Client: The target is a DUF6484 domain-containing protein from Rhodanobacteraceae. How does the starting design, a 73-residue minibinder, sit on it?

Target sequence: MSAKLPAAAAPPEKTDAVEDATGLMQALMRRPAQESAPERIDGVLIGVLHDIDEAGSPRVLVPGYSDSPRVARACCTLAPEQAGQQCALMFEGGDPARPLIMGLLQQPVITLQTRGSTQARQDVDTLHVRAEHAIELHCGKASLRLTSNGRVELRGTTVISHATGLNRVRGASIKLN

Starting design: GRFEFDQLINLFRPFGDEDEERTFRALLSLLEVFLAPSGDKELMAQFRRVMRSPDASRAFYRQFKEAARRRRQ

Consultant: All structures and binding effects here are model predictions, not experimental findings. The binder has four helices. Its Phe5, Leu31, Leu35, Phe47, Phe60 and Phe64 surround a target helix bearing Leu24, Met25 and Leu28. Binder helix 2 also crosses the target's strands, with Val33 against target Ile46, Val48, Pro63 and Gln86.

Client: What happens with E32A and R62L?

Consultant: Computed binding is essentially unchanged, so the starting design remains the working design. In binder helix 2, Ala32 gives up the hydrogen bond from Glu32 to target Gln86, which suggests that bond is dispensable. Position 62, in helix 4, has no lasting target contact as arginine or leucine.

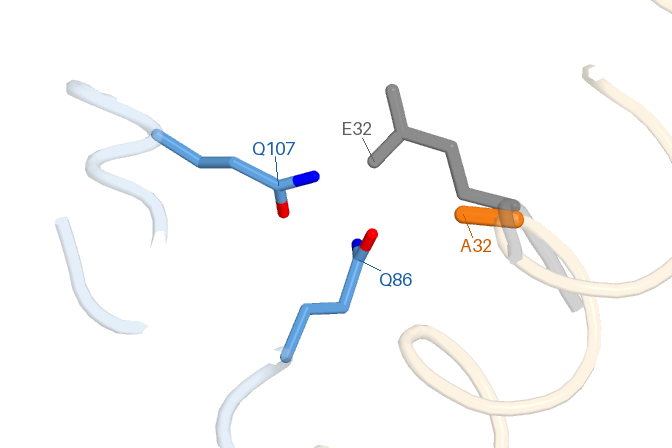
E32A near target Gln86 and Gln107, with the old side chain gray, the new one orange and target residues blue. Each close-up shows one of several predicted models, with close polar atoms joined by dashes; the text counts only contacts that most of the models share.

Client: And Q7Y with S29V?

Consultant: This variant ranks far worse and is dropped. It has no reliable pose, so any explanation is tentative. Binder Gln7, in helix 1, had no regular target contact, while Ser29, in helix 2, hydrogen-bonded to the backbone of target Gly84. Valine cannot make that side-chain bond, though the tyrosine may also contribute.

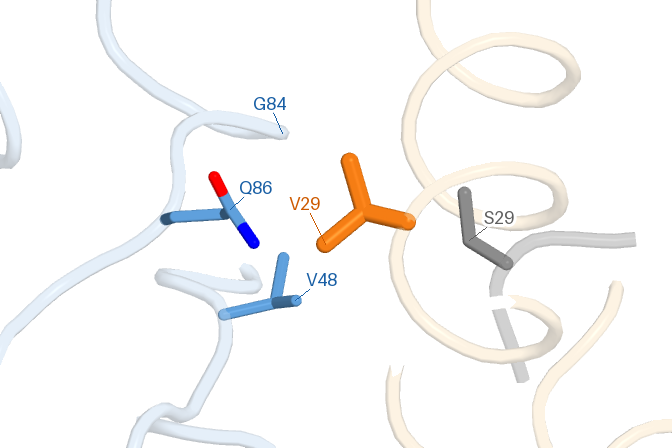
S29V with target Val48, Gly84 and Gln86.

Client: How about S29N with A67I?

Consultant: The modelled interface improves greatly, and this becomes the working design. Binder Asn29 keeps the bond to target Gly84, rests against target Gln86 and bonds to it through its own backbone. In helix 4, Ile67 packs against target Met25, which alanine only grazed. A longer polar group at the strands and more hydrophobic bulk at the target helix could both help; their effects cannot be separated.

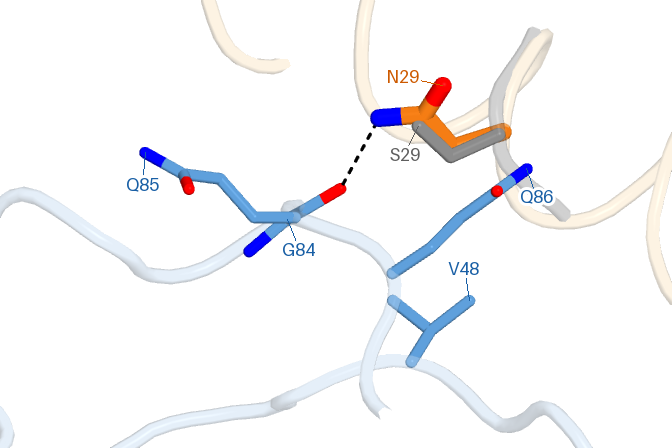
S29N among target Val48, Gly84, Gln85 and Gln86.

Client: What do E4D and V33A do?

Consultant: They are expected to help, and both are carried forward. Binder Asp4, in the opening loop, loses the contact glutamate had with target Ala33. Binder Ala33 still meets target Ile46 but lacks valine's contacts with Pro63 and Gln86. Lost contacts do not explain a gain; perhaps the smaller residue lets helix 2 settle more comfortably.

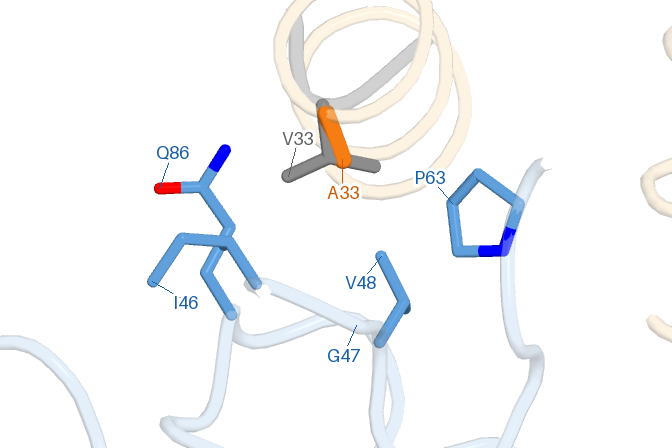
V33A facing target Ile46, Val48, Pro63 and Gln86.

Client: What about R2N and P14E?

Consultant: The variant ranks about level with the working design, which stays. In the binder's opening loop, Asn2 retains arginine's contact with target Gln34 but not Glu35. In helix 1, Glu14 lies against target His50 and Pro69, and its backbone bonds to His50, which proline only brushed. These gains and losses may cancel.

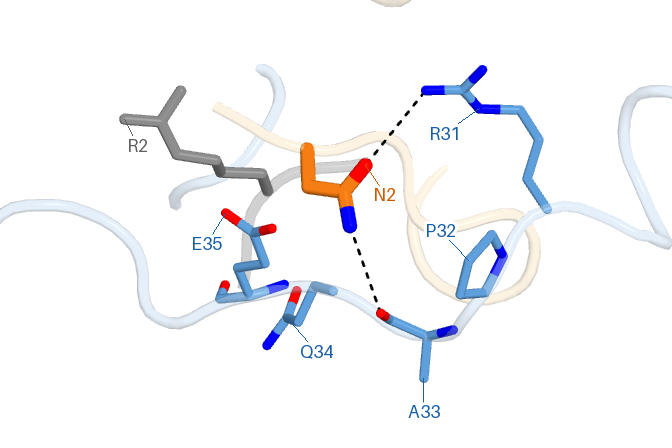
R2N near target Gln34 and Glu35, with the old binder laid onto the new pose.

Client: And A36I with F47H?

Consultant: Computed binding goes down, so neither is kept. Binder position 36, in helix 2, stays clear of the target with either residue. In helix 3, Phe47 packed against target Leu24, whereas His47 hardly reaches it. A smaller, more polar ring is plausibly a poorer partner for leucine.

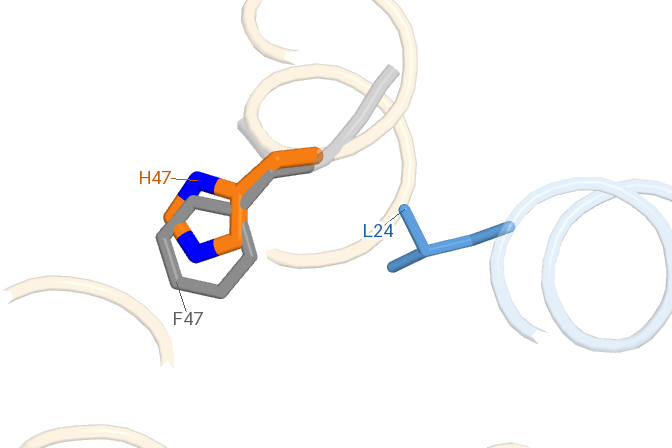
F47H beside target Leu24.

Client: How do F34V and F64Y fare?

Consultant: The modelled interface deteriorates, and the working design stands. Binder Val34, in helix 2, still meets target Pro63, as phenylalanine did. Tyr64, in helix 4, largely loses the packing of Phe64 against target Met25, and binder Phe3 leaves target Leu28. The added hydroxyl may suit this nonpolar patch poorly, although lost bulk at 34 could matter too.

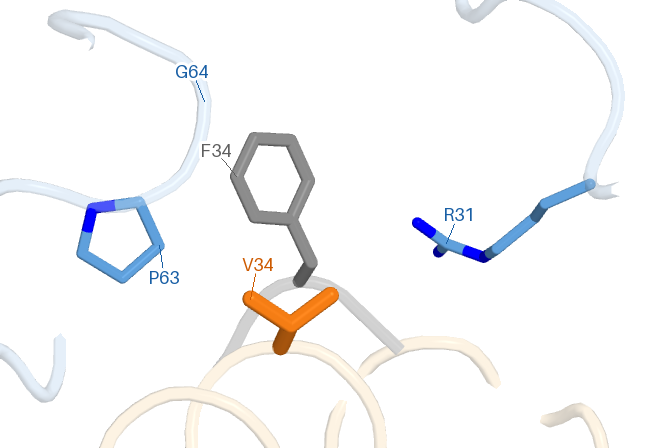
F34V with target Arg31, Pro63 and Gly64.

Client: What follows from R25D and L30H?

Consultant: They are predicted to destabilize the complex strongly and are discarded. Both lie in binder helix 2. Arg25 only skimmed target Gly84 and Val124, and Asp25 has no stable contact. Leu30 nestled against target Val48 and Leu61, which His30 scarcely touches. Placing a polar ring on that hydrophobic strand surface seems the likelier cost.

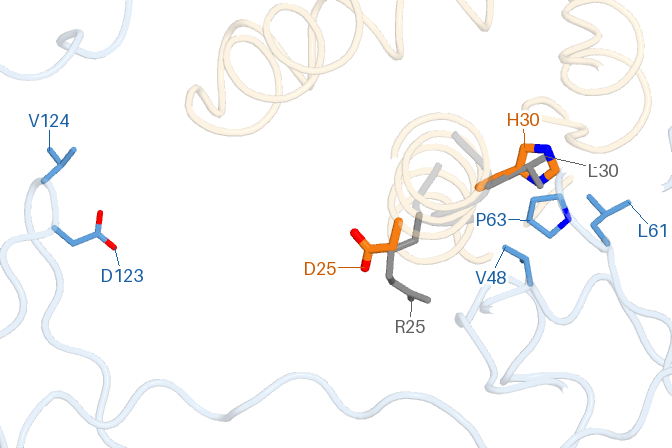
L30H and R25D with target Val48, Leu61, Pro63, Asp123 and Val124.

Client: And the pair F3I and F5I?

Consultant: That variant ranks worse and is set aside. In the binder's opening loop, Phe3 lay against target Leu28 and Arg31, while Ile3 merely brushes Gln34. In helix 1, Ile5 holds target Leu28 and Met29 but loses Met25. Isoleucine is hydrophobic too, so the rings' reach and shape may be what is missing.

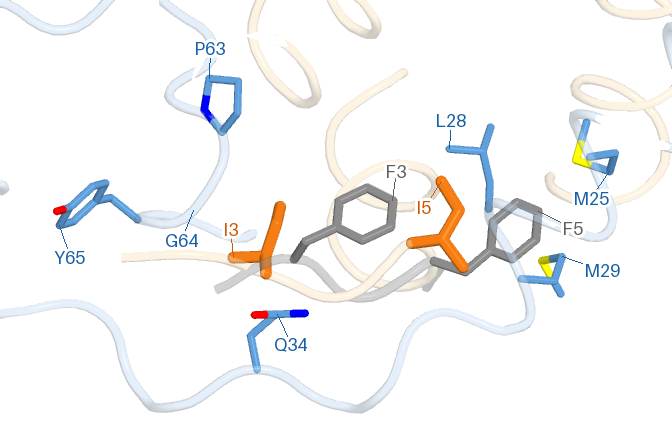
F3I and F5I with target Met25, Leu28, Met29 and Gln34.

Client: What about F47R and A56P?

Consultant: Computed binding falls sharply, and both are dropped. No trustworthy pose emerges, so the new contacts are unknown. Binder Phe47 covered target Leu24, and Ala56, in helix 4, met target Ala17. Arginine would bring charge to a nonpolar contact, and proline could distort the helix.

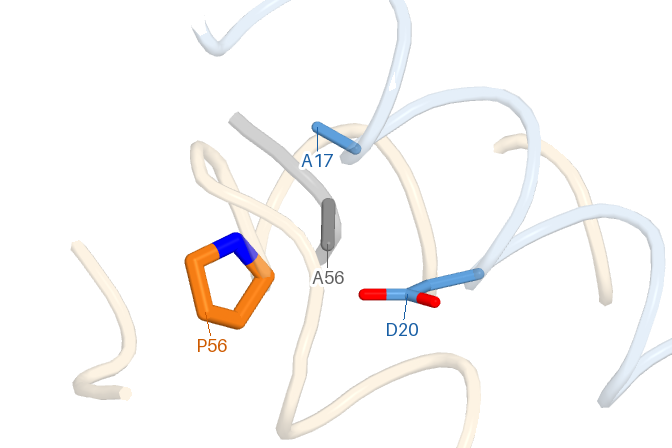
A56P near target Ala17 and Asp20, with the variant laid onto the earlier design's pose.

Client: How does N29D with S38R come out?

Consultant: It is expected to hurt badly, so the working design stays. Binder Asp29 keeps its contacts with target Gln86 but loses the bond to the Gly84 backbone. Aspartate lacks the side-chain hydrogen donor that serine and asparagine offer, which may be the reason. At the end of helix 2, Ser38 grazed target Arg31, while Arg38 bonds to the backbone of target Pro63. It also brings positive charge near Arg31, another possible cost.

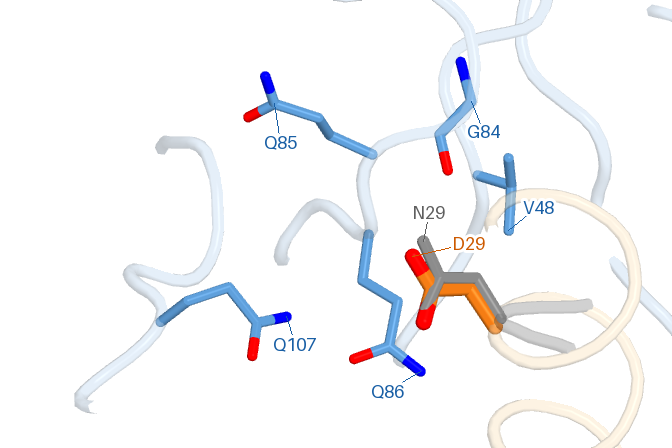
N29D among target Val48, Gly84, Gln85 and Gln86.

Client: And A33E with A56G?

Consultant: The ranking is much worse, and neither is retained. Binder Glu33 still meets target Ile46 and gains a hydrogen bond to Gln86, but binder Asn29 loses its backbone bond to that same residue. Gly56 barely reaches target Ala17, and binder Phe60 and Gln63 slip off target Ala21. A large charged group may crowd the strands, while glycine may loosen helix 4.

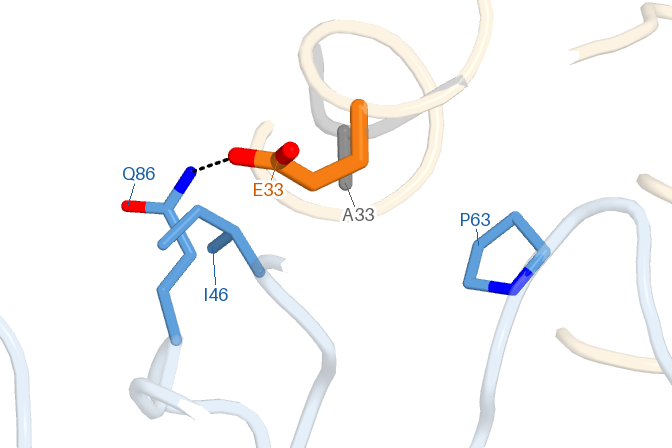
A33E with target Ile46, Pro63 and Gln86.

Client: What is the effect of A26L and L35M?

Consultant: The modelled interface deteriorates markedly, so both are left behind. In binder helix 2, Leu26 adds target Val48 to alanine's contact with Gly84, and Met35 meets target Leu28 as leucine did. Binder Arg22 loses target Ala83. These contacts hardly account for so large a drop, though crowding at 26 is possible.

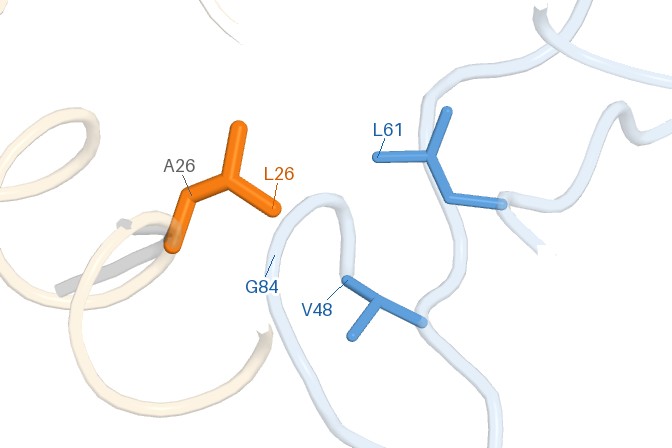
A26L facing target Val48, Leu61 and Gly84.

Client: How about P37N and S38I?

Consultant: They are predicted to stabilize the complex and join the working design. At the end of binder helix 2, Pro37 had no consistent target contact. Asn37 lies against target Leu45 and Tyr65 and hydrogen-bonds to the backbones of Ile46 and Pro63, a role that suits an amide. Ile38 packs against target Arg31, which serine only grazed. The opening loop shifts too, with binder Gly1 bonding to target Ser36, so the credit cannot be assigned to one mutation.

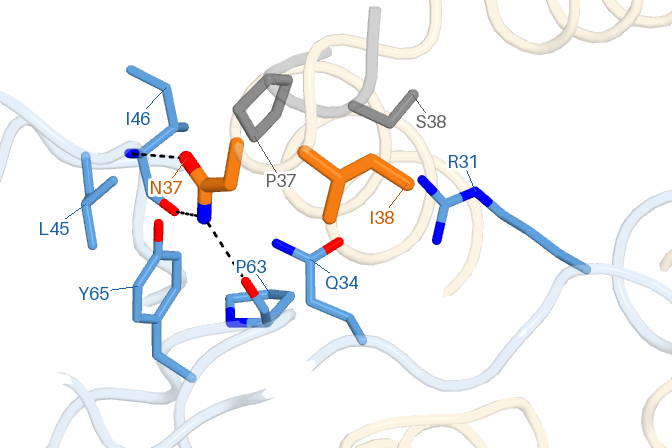
P37N and S38I with target Arg31, Leu45, Ile46, Pro63 and Tyr65.

Client: And N10R with E18R?

Consultant: Computed binding goes down, and the working design is unchanged. Neither original residue had a persistent target contact. Binder Arg10, in helix 1, only brushes target Asp67, and Arg18, in the following loop, finds no partner. Binder Leu11 loses target Ser68, and Leu30 loses target Pro63, but the cause is unclear.

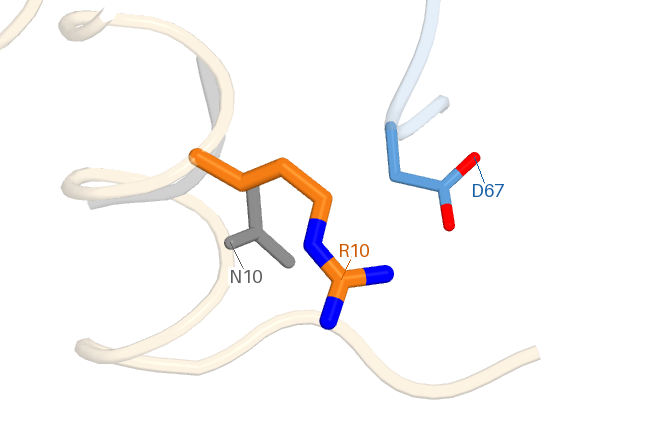
N10R near target Asp67.

Client: Which design is best overall?

Consultant: The one carrying E4D, S29N, V33A, P37N, S38I and A67I. It ranks far better than the start, and its interface is predicted with confidence.

Final design: GRFDFDQLINLFRPFGDEDEERTFRALLNLLEAFLANIGDKELMAQFRRVMRSPDASRAFYRQFKEIARRRRQ

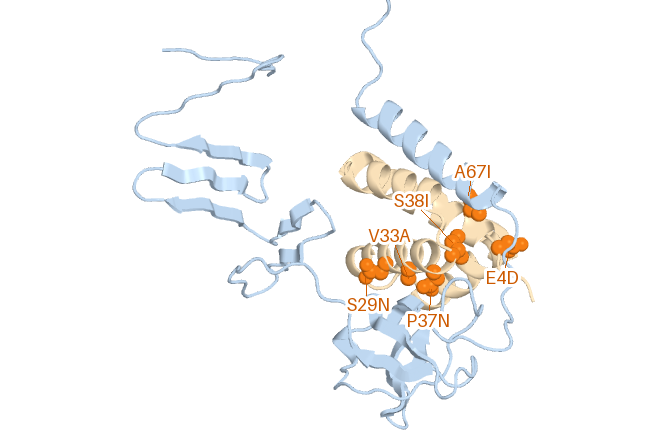
The whole final complex, with the target pale blue, the binder pale orange and side chains that differ from the start as orange spheres.

Client: What does this target want from a binder?

Consultant: The predictions favor hydrophobic cover for the target helix at Leu24, Met25 and Leu28, supplied by binder Phe5, Leu31, Phe47, Phe60, Phe64 and Ile67. Over the target's strands, they favor leucine at binder position 30, against Val48 and Leu61, and small residues at 26 and 33. Neutral amides at 29 and 37 bond to the target backbone at Gly84, Ile46 and Pro63, while isoleucine at 38 meets target Arg31.

They disfavor polar or charged replacements at binder positions 30, 47 and 64, valine or aspartate at 29, glutamate at 33, and proline or glycine at 56. Because the mutations came in pairs, each single-position preference remains an inference.